Antibody Fv variants against a DUF2147 domain-containing protein

The site on this DUF2147 domain-containing protein from Sphingomonadales posed a problem of mixed chemistry. Its strands and connecting loops placed nonpolar side chains beside polar and positively charged ones, so an antibody Fv had to cover the surface while making up for the water it stripped away. Every structure and outcome here was computed by a structure prediction model rather than measured, and the effects on binding are best read as plausible guesses.

The target sequence was: MRPSLAGAAAALALSAQATAADPSVAGTWITADRSAVVRIAECGASLCGTVVQVLATGSDVPRNDARNPNAALRARPLVGVRVLSGFSARGNQWSGGTAYDPKSGNSYRATLALAPGGRLKVTGCVLIVCRSQCWTRS

The starting Fv was: VH: EVQLVESGGGLVQPGGSLRLSCAASGFTFRNYTMNWVRQAPGKGLEWVSWIIQQLDTIYYADSVKGRFTISRDNAKNSLSLQMNSLRDEDTAVYYCARSDAFDEKGGMDVWGQGTTVTVSS VL: DIQMTQSPSSVSASVGDRVTITCRASQGISSYLAWYQQKPGKAPKFLIYAASTLYSGVPSRFSGSGSGTDFTLTISSLQPEDFATYYCLQYHSKPLTFGGGTKVEIK

In silico complex, binder last:
């Protein structure tokens, strides 16, 4: 009589963009000063980070991108602002990207790397002067 | 048009002081590192100081450290150099210049026309 | 401090000549090198950054090459407006340091 059916399970179709380059730095992160939550995800062939929550608590803390160099953008909410862009994988870090700091309106060349304890080391540079801060996973 | 315009140069005796200013226009001033570069008569270029986006990221050449103070006012798009305890060797044309924030384009891409400082007895 | 040794200190040349100017860094500076042109009584003009990238509006007769410690500026066919003094600048490390300059003079 008929033998049992061999299972031909189709592989789960995962989004090629997300699964093929889903790096250990993706996800949601709390900034070093605990003022915001940033989501890091793929954006085309690179990584981007977008503010998804403002954590700062104070009577008059601005929630708009008020210091942006482009006056037309200053009224926009901080939630949704792209603060990380253009990162590419290079060895054990993500580099070649830009960090935008809404608190100052300044932009920096930046790198991202995992640090001990599951933290994210974000290094921002202006010319040859660099500073690092560690973000914690949310 | 991107422009930098220096002012405040002049004749001063050794031990005296001058304050130089640089007015910037045509670009987002706060996103750039600002530099002072000087050139003594018949000599080459010498980097003097920079201030990187924020006042607390400042460097000086050893020849001026302790005597010169760089500052910027991002609201007024202006750069300043306070020069104290001036010496004969500080005689030069002083240029302000901007540097892009990114390393690959980090040279000084726009310069003013300079202001002359003469330190003479 | 990184010292920049620029040579020659001067060169006499005719219109149409190929002119080569060199800069040597006392330590490796990767490609963080710029070239400037300066005419008497004028501010320096930005020619090249990142050792080999022409700044916007610079004529294609200018080219730069090198990385690490040895760098070259070449003017492929000298024009009358190219008689000037040329400086290299390293921006790899503070303090920023210029080469001593190369004066290109009419022969």
């Amino acid at each position: 009589m008929r033998p049992s059916l061999a299972g031909a399970a189709a592989a789960l179709a995962l989004s090629a963009q997300a699964t093929a380059a889903d790096p250990s730095v993706a996800g949601t992160w709390i900034t070093a000063d605990r003022s915001a939550v940033v989501r890091i995800a793929e954006c085309g062939a690179s990584l981007c980070g977008t503010v998804v929550q403002v954590l700062a608590t104070g009577s008059d803390v601005p929630r708009n991108d008020a210091r942006n160099p482009n006056a037309a953008l200053r009224a926009r909410p901080l939630v949704g602002v792209r603060v990380l862009s253009g990162f590419s994988a290079r060895g054990n870090q993500w580099s070649g990207g830009t960090a935008y700091d809404p608190k100052s309106g300044n932009s920096y060349r930046a790198t991202l790397a995992l640090a001990p304890g599951g933290r994210l080391k974000v290094t921002g540079c202006v010319l040859i002067v660099c500073r690092s801060q560690c973000w914690t996973r949310s | 048009e991107v422009q930098l315009v220096e002012s405040g140069g002049g004749l001063v005796q050794p031990g005296g002081s001058l304050r130089l200013s640089c007015a910037a226009s045509g670009f987002t001033f706060r996103n750039y590192t600002m530099n002072w570069v000087r050139q003594a008569p018949g000599k080459g270029l010498e980097w003097v100081s920079w201030i990187i986006q924020q006042l607390d990221t400042i460097y000086y050449a050893d020849s001026v450290k302790g005597r010169f103070t760089i500052s910027r006012d991002n609201a007024k798009n202006s750069l300043s150099l306070q020069m104290n305890s001036l010496r004969d060797e500080d005689t030069a044309v002083y240029y302000c210049a901007r540097s892009d924030a990114f390393d690959e384009k980090g040279g000084m891409d726009v310069w003013g026309q300079g202001t002359t400082v003469t330190v003479s007895s | 401090d990184i010292q920049m040794t620029q040579s020659p200190s001067s060169v006499s040349a005719s219109v149409g000549d190929r002119v080569t100017i060199t800069c040597r860094a006392s330590q490796g500076i990767s490609s963080y090198l710029a070239w400037y042109q300066q005419k008497p009584g004028k501010a320096p003009k930005f020619l090249i950054y990142a050792a080999s990238t022409l700044y916007s509006g610079v004529p294609s007769r200018f080219s730069g090459s090198g990385s690490g410690t040895d760098f070259t500026l070449t003017i492929s066919s000298l024009q009358p407006e190219d008689f000037a003094t040329y400086y290299c600048l390293q921006y790899h490390s503070k303090p920023l340091t210029f080469g001593g300059g190369t004066k290109v003079e009419i022969k």

Binder residues carry the prefix H: for the heavy chain or L: for the light chain, and target residues have no prefix. Numbering runs sequentially along each chain and follows no antibody scheme. Each design was made from, and compared with, the best one so far, called the incumbent.

The first design combined R to E at position H:30 with W to N at position H:50, and was predicted to be deleterious. It reversed a charge in CDR-H1 and replaced a large aromatic ring in CDR-H2 with a small amide. Neither this design nor the starting Fv could be placed reliably on the target, so contacts offered no explanation.

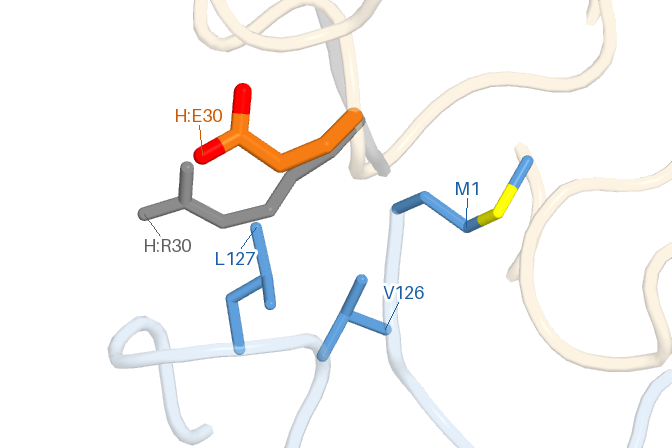
R to E at position H:30 near target M1, V126 and L127, with the earlier binder laid onto the new pose, the old side chain in gray, the new one in orange and target residues in blue. These views use one predicted model apiece and draw its polar contacts as dashes; the description keeps to bonds found in a majority of the models.

Pairing R to G at position H:30 with Y to H at position H:59 was disfavored by the calculation. One mutation removed a side chain from CDR-H1, and the other put a smaller, more polar ring in CDR-H2. The binding mode remained uncertain, and the loss could not be assigned to either.

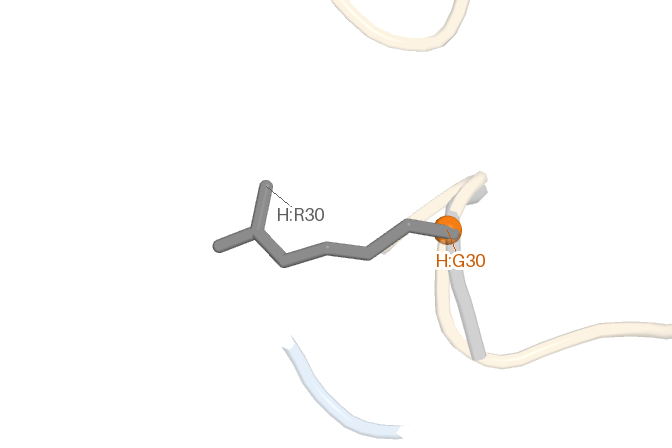
R to G at position H:30, with the earlier binder laid onto the new pose and no target residue near enough to draw.

On its own, Q to G at position H:53 was computed to be unfavorable. Glycine removed an amide from CDR-H2 and may have loosened the loop, but there was again no trustworthy complex against which to check that idea. The starting Fv remained the incumbent.

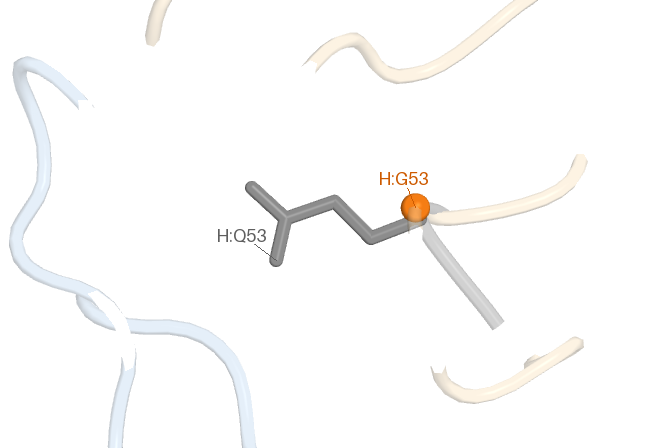
Q to G at position H:53, with the earlier binder superposed on the new pose and no target residue within drawing range.

With T to V at position H:33, predicted affinity increased greatly. The Fv now took up a well-defined position, in which H:V33 of CDR-H1 rested against L127 in a target loop. Threonine and valine are nearly the same shape, but valine has a methyl group in place of the hydroxyl. A leucine side chain offers a hydroxyl no hydrogen-bond partner, so the gain probably came from matching one nonpolar surface to another. This design became the incumbent.

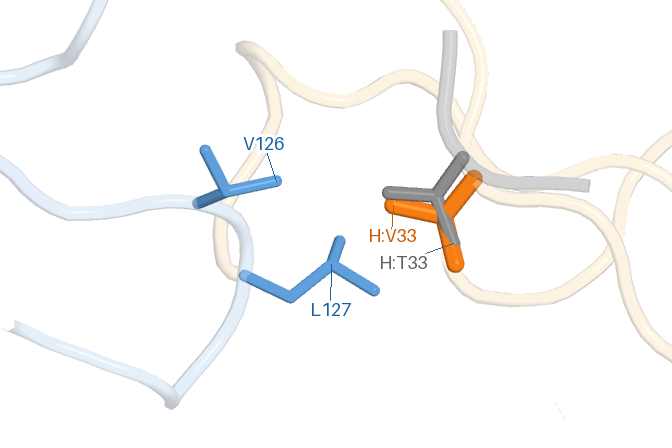
T to V at position H:33, with target V126 and L127.

The next design carried R to V at position H:30 and Q to T at position H:53, and was predicted to be severely damaging. In the incumbent, H:R30 formed hydrogen bonds to N106 and the backbone of S104, while H:Q53 also bonded to N106. Valine kept no consistent contact, and threonine only grazed N106. These short, branched side chains apparently could not reach the polar part of the site, although their separate costs were unknown.

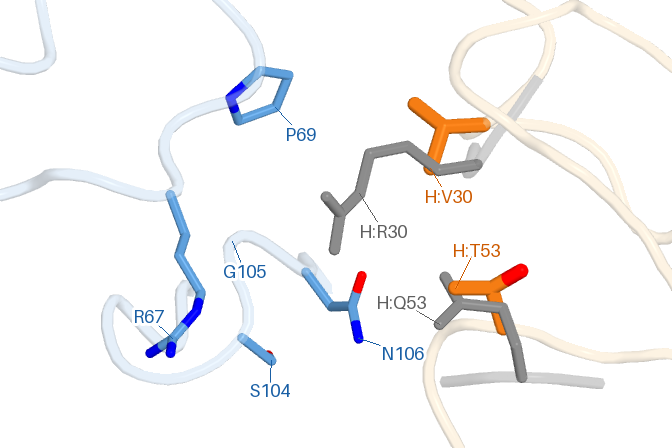
R to V at position H:30 and Q to T at position H:53, with target R67, P69, S104, G105 and N106.

Together, L to F at position H:55 and Y to S at position L:91 were predicted to be beneficial. H:L55 in CDR-H2 had lain against Y108, V126, V129 and R131. Phenylalanine kept those neighbors and added C125 and C130, suggesting that a broad, flat ring covered the strands more fully. Position L:91 in CDR-L3 only brushed I128 with either residue. Elsewhere, H:E104 gained contact with L127 and H:W50 lost contact with V129. The ring was the likelier source of the gain, but it was not tested alone. Both mutations were carried forward.

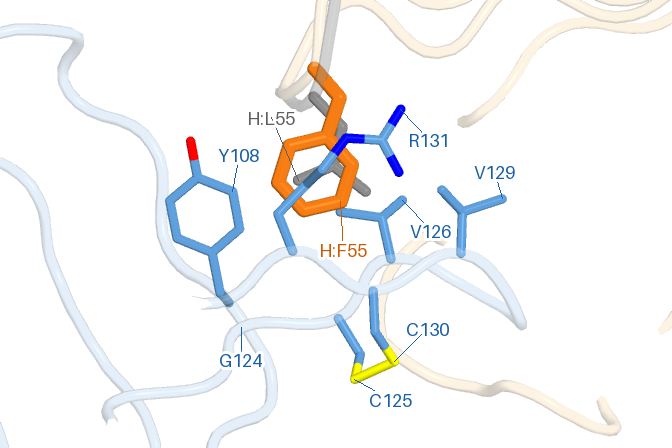
L to F at position H:55, with target Y108, G124, C125, V126, V129, C130 and R131.

A design with Q to S at position H:53 and Q to P at position H:54 was strongly disfavored by the calculation. Serine lost the hydrogen bond to N106 and scarcely reached that residue. H:Q54 had nestled against N106, Y108 and V126, with a hydrogen bond from its backbone to Y108. Proline still touched Y108 and V126 but gave up both that bond and the contact with N106. Its constrained backbone may have fitted this part of CDR-H2 poorly.

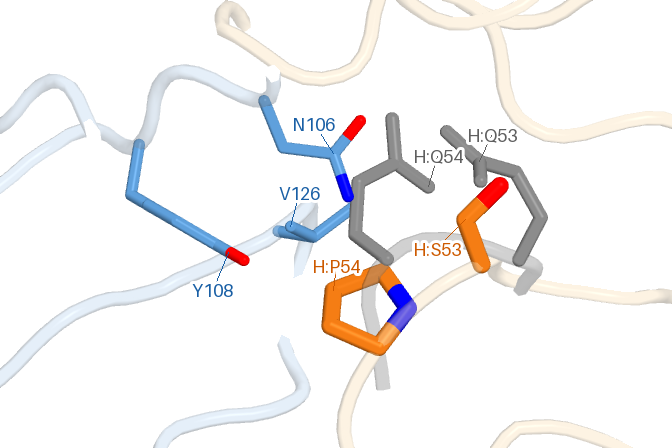
Q to P at position H:54 and Q to S at position H:53, with target N106, Y108 and V126.

In CDR-L3, S to D at position L:91 with S to T at position L:93 decreased predicted affinity. Both positions made only glancing contact with I128 before and after, so the contacts did not explain the result. A carboxylate near a nonpolar side chain was one possible cost.

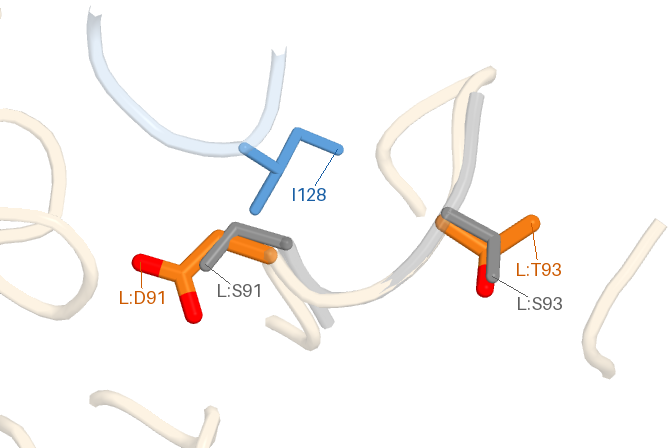
S to D at position L:91 and S to T at position L:93, with target I128.

The single mutation Q to S at position H:53 was predicted to be deleterious. Glutamine had formed a hydrogen bond to N106, whereas serine held no lasting contact with the target. As with threonine earlier, a polar group on a short side chain seemed unable to span the gap. The loss was smaller than when H:P54 accompanied the same mutation, implying that proline had added a penalty of its own.

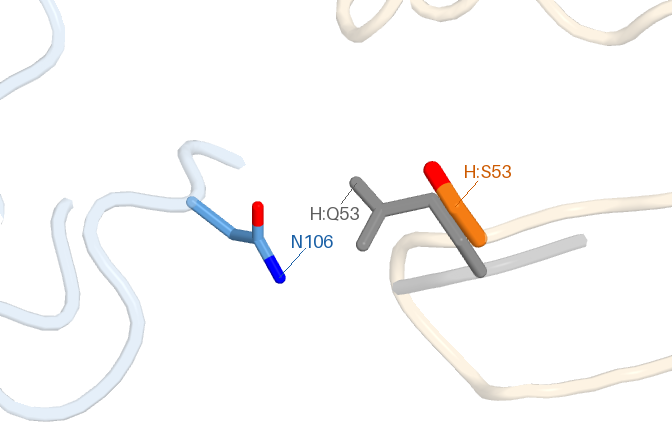
Q to S at position H:53, with target N106.

In CDR-H3, D to W at position H:100 with F to Y at position H:102 was computed to be highly unfavorable. Tryptophan, like aspartate, only skimmed L127. Tyrosine preserved the ring's contacts with S107 and Y108 and added a hydrogen bond to the S107 backbone, while H:R30 gained one to the G105 backbone. These contacts did not account for the loss. The bulky tryptophan may have strained the loop, or the new bonds may not have repaid the cost of shedding water.

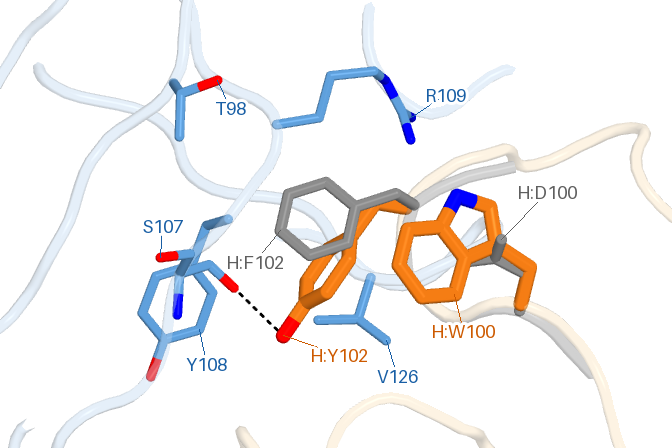
F to Y at position H:102 and D to W at position H:100, with target T98, S107, Y108, R109 and V126.

Combining R to M at position H:30 with D to K at position H:103 was predicted to be advantageous. Methionine gave up arginine's hydrogen bonds to S104 and N106 and lay against G105, where the lack of a side chain may have left room for a flexible nonpolar group. Position H:103 in CDR-H3 stayed at the fringe of L127 despite its charge reversal, and H:E104 lost its contact with that leucine. Neither mutation could be credited alone, but the arginine's bonds were evidently dispensable in this combination. The pair became part of the incumbent.

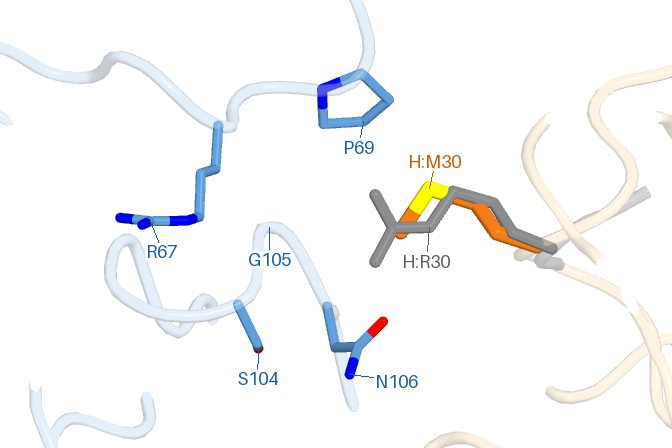
R to M at position H:30, with target R67, P69, S104, G105 and N106.

After W to S at position H:50 and K to F at position H:103, predicted affinity decreased sharply. H:W50 had covered L127 and I128, while H:K103 had made only marginal contact with L127. The new design could no longer be placed with confidence. Removing the indole from this nonpolar loop was the more plausible cause, though the phenylalanine could have contributed.

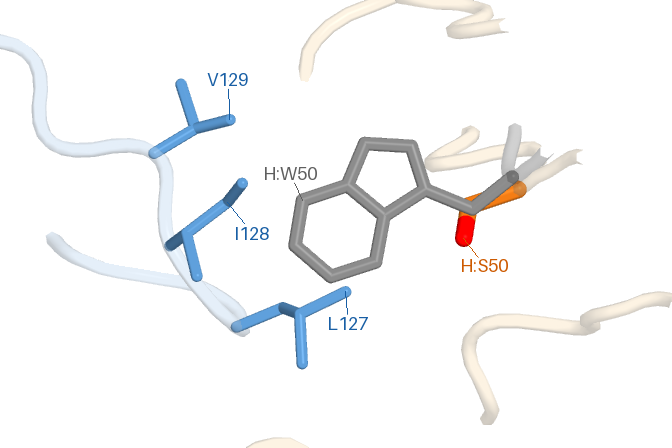
W to S at position H:50, with target L127, I128 and V129.

Within CDR-H1, M to D at position H:30 and V to S at position H:33 were together predicted to be very damaging. The incumbent's side chains had rested on G105 and L127, respectively, and their replacement left no dependable binding mode. Serine returned a hydroxyl to the position where valine had outperformed threonine, consistent with a preference for nonpolar contact at L127. The short, charged aspartate may also have been a poor substitute for methionine.

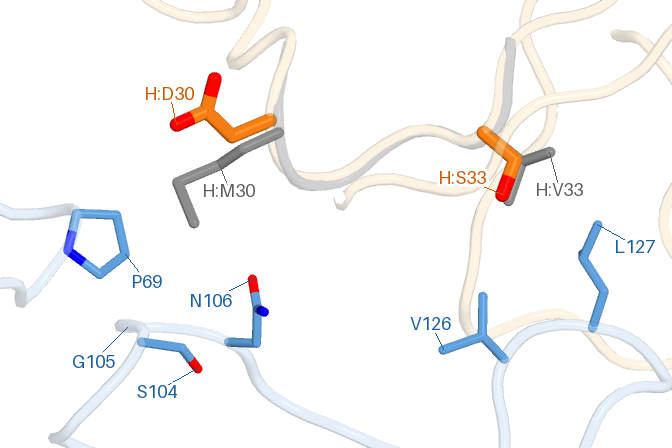
M to D at position H:30 and V to S at position H:33, with the variant laid onto the earlier design's pose beside target P69, S104, G105, N106, V126 and L127.

A design joining S to V at position H:99 and F to Q at position H:102 was disfavored by the calculation. Valine contacted L127 as serine had. Glutamine stayed against S107 and Y108 and added a hydrogen bond to the S107 backbone, and H:M30 picked up P69. However, H:T57 lost its hydrogen bond to R131, and the backbone of H:A101 lost its bond to the backbone of L127. A shift in how the loops sat may have outweighed the local gains.

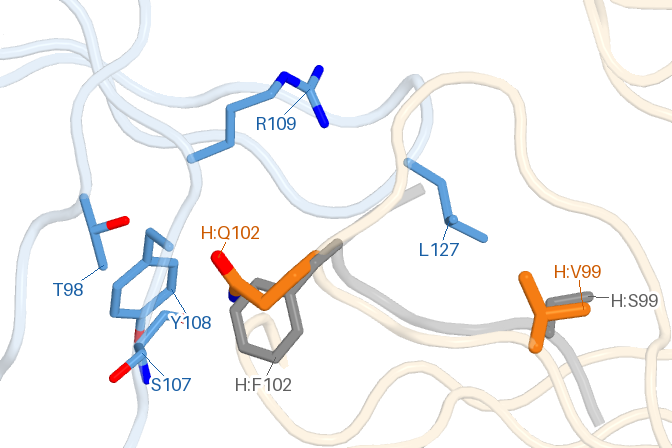
F to Q at position H:102 and S to V at position H:99, with target T98, S107, Y108, R109 and L127.

The best design overall was therefore the incumbent carrying H:M30, H:V33, H:F55, H:K103 and L:S91. It was strongly favored by the calculation over the starting Fv, and its interface was predicted with confidence.

Its sequence was: VH: EVQLVESGGGLVQPGGSLRLSCAASGFTFMNYVMNWVRQAPGKGLEWVSWIIQQFDTIYYADSVKGRFTISRDNAKNSLSLQMNSLRDEDTAVYYCARSDAFKEKGGMDVWGQGTTVTVSS VL: DIQMTQSPSSVSASVGDRVTITCRASQGISSYLAWYQQKPGKAPKFLIYAASTLYSGVPSRFSGSGSGTDFTLTISSLQPEDFATYYCLQSHSKPLTFGGGTKVEIK

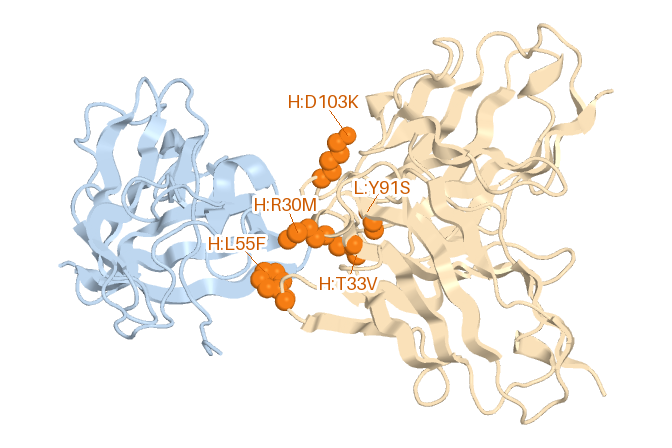
The whole final complex, with the target in pale blue, the binder in pale orange and the side chains that differ from the start as orange spheres.

The predictions favored, above all, a nonpolar surround for the target loop at L127 and I128. Valine at H:33 had the clearest support, because it was introduced alone. Tryptophan at H:50 covered both loop residues, assisted by H:S99 at L127, L:Y32 at I128 and the backbone bond from H:A101. Along the strands, the favored arrangement put an aliphatic H:I52 against V126 and V129, an aromatic H:F55 beside it, and H:F102 against S107 and Y108, although the evidence for both rings came from paired mutations.

At the polar part of the site, the predictions favored glutamine at H:53, long enough to bond with N106, and glutamine over proline at H:54. Position H:30 accommodated the long side chain of either arginine or methionine. H:T57 bonded to R131 and H:E104 formed a salt bridge with R109, but neither position was varied. The calculations argued against shortening H:53 or placing a hydroxyl at H:33 and, less directly, against small polar residues at H:50. They also gave no support to adding a hydrogen bond from H:102 to S107, since both paired designs that made it were predicted to bind less well.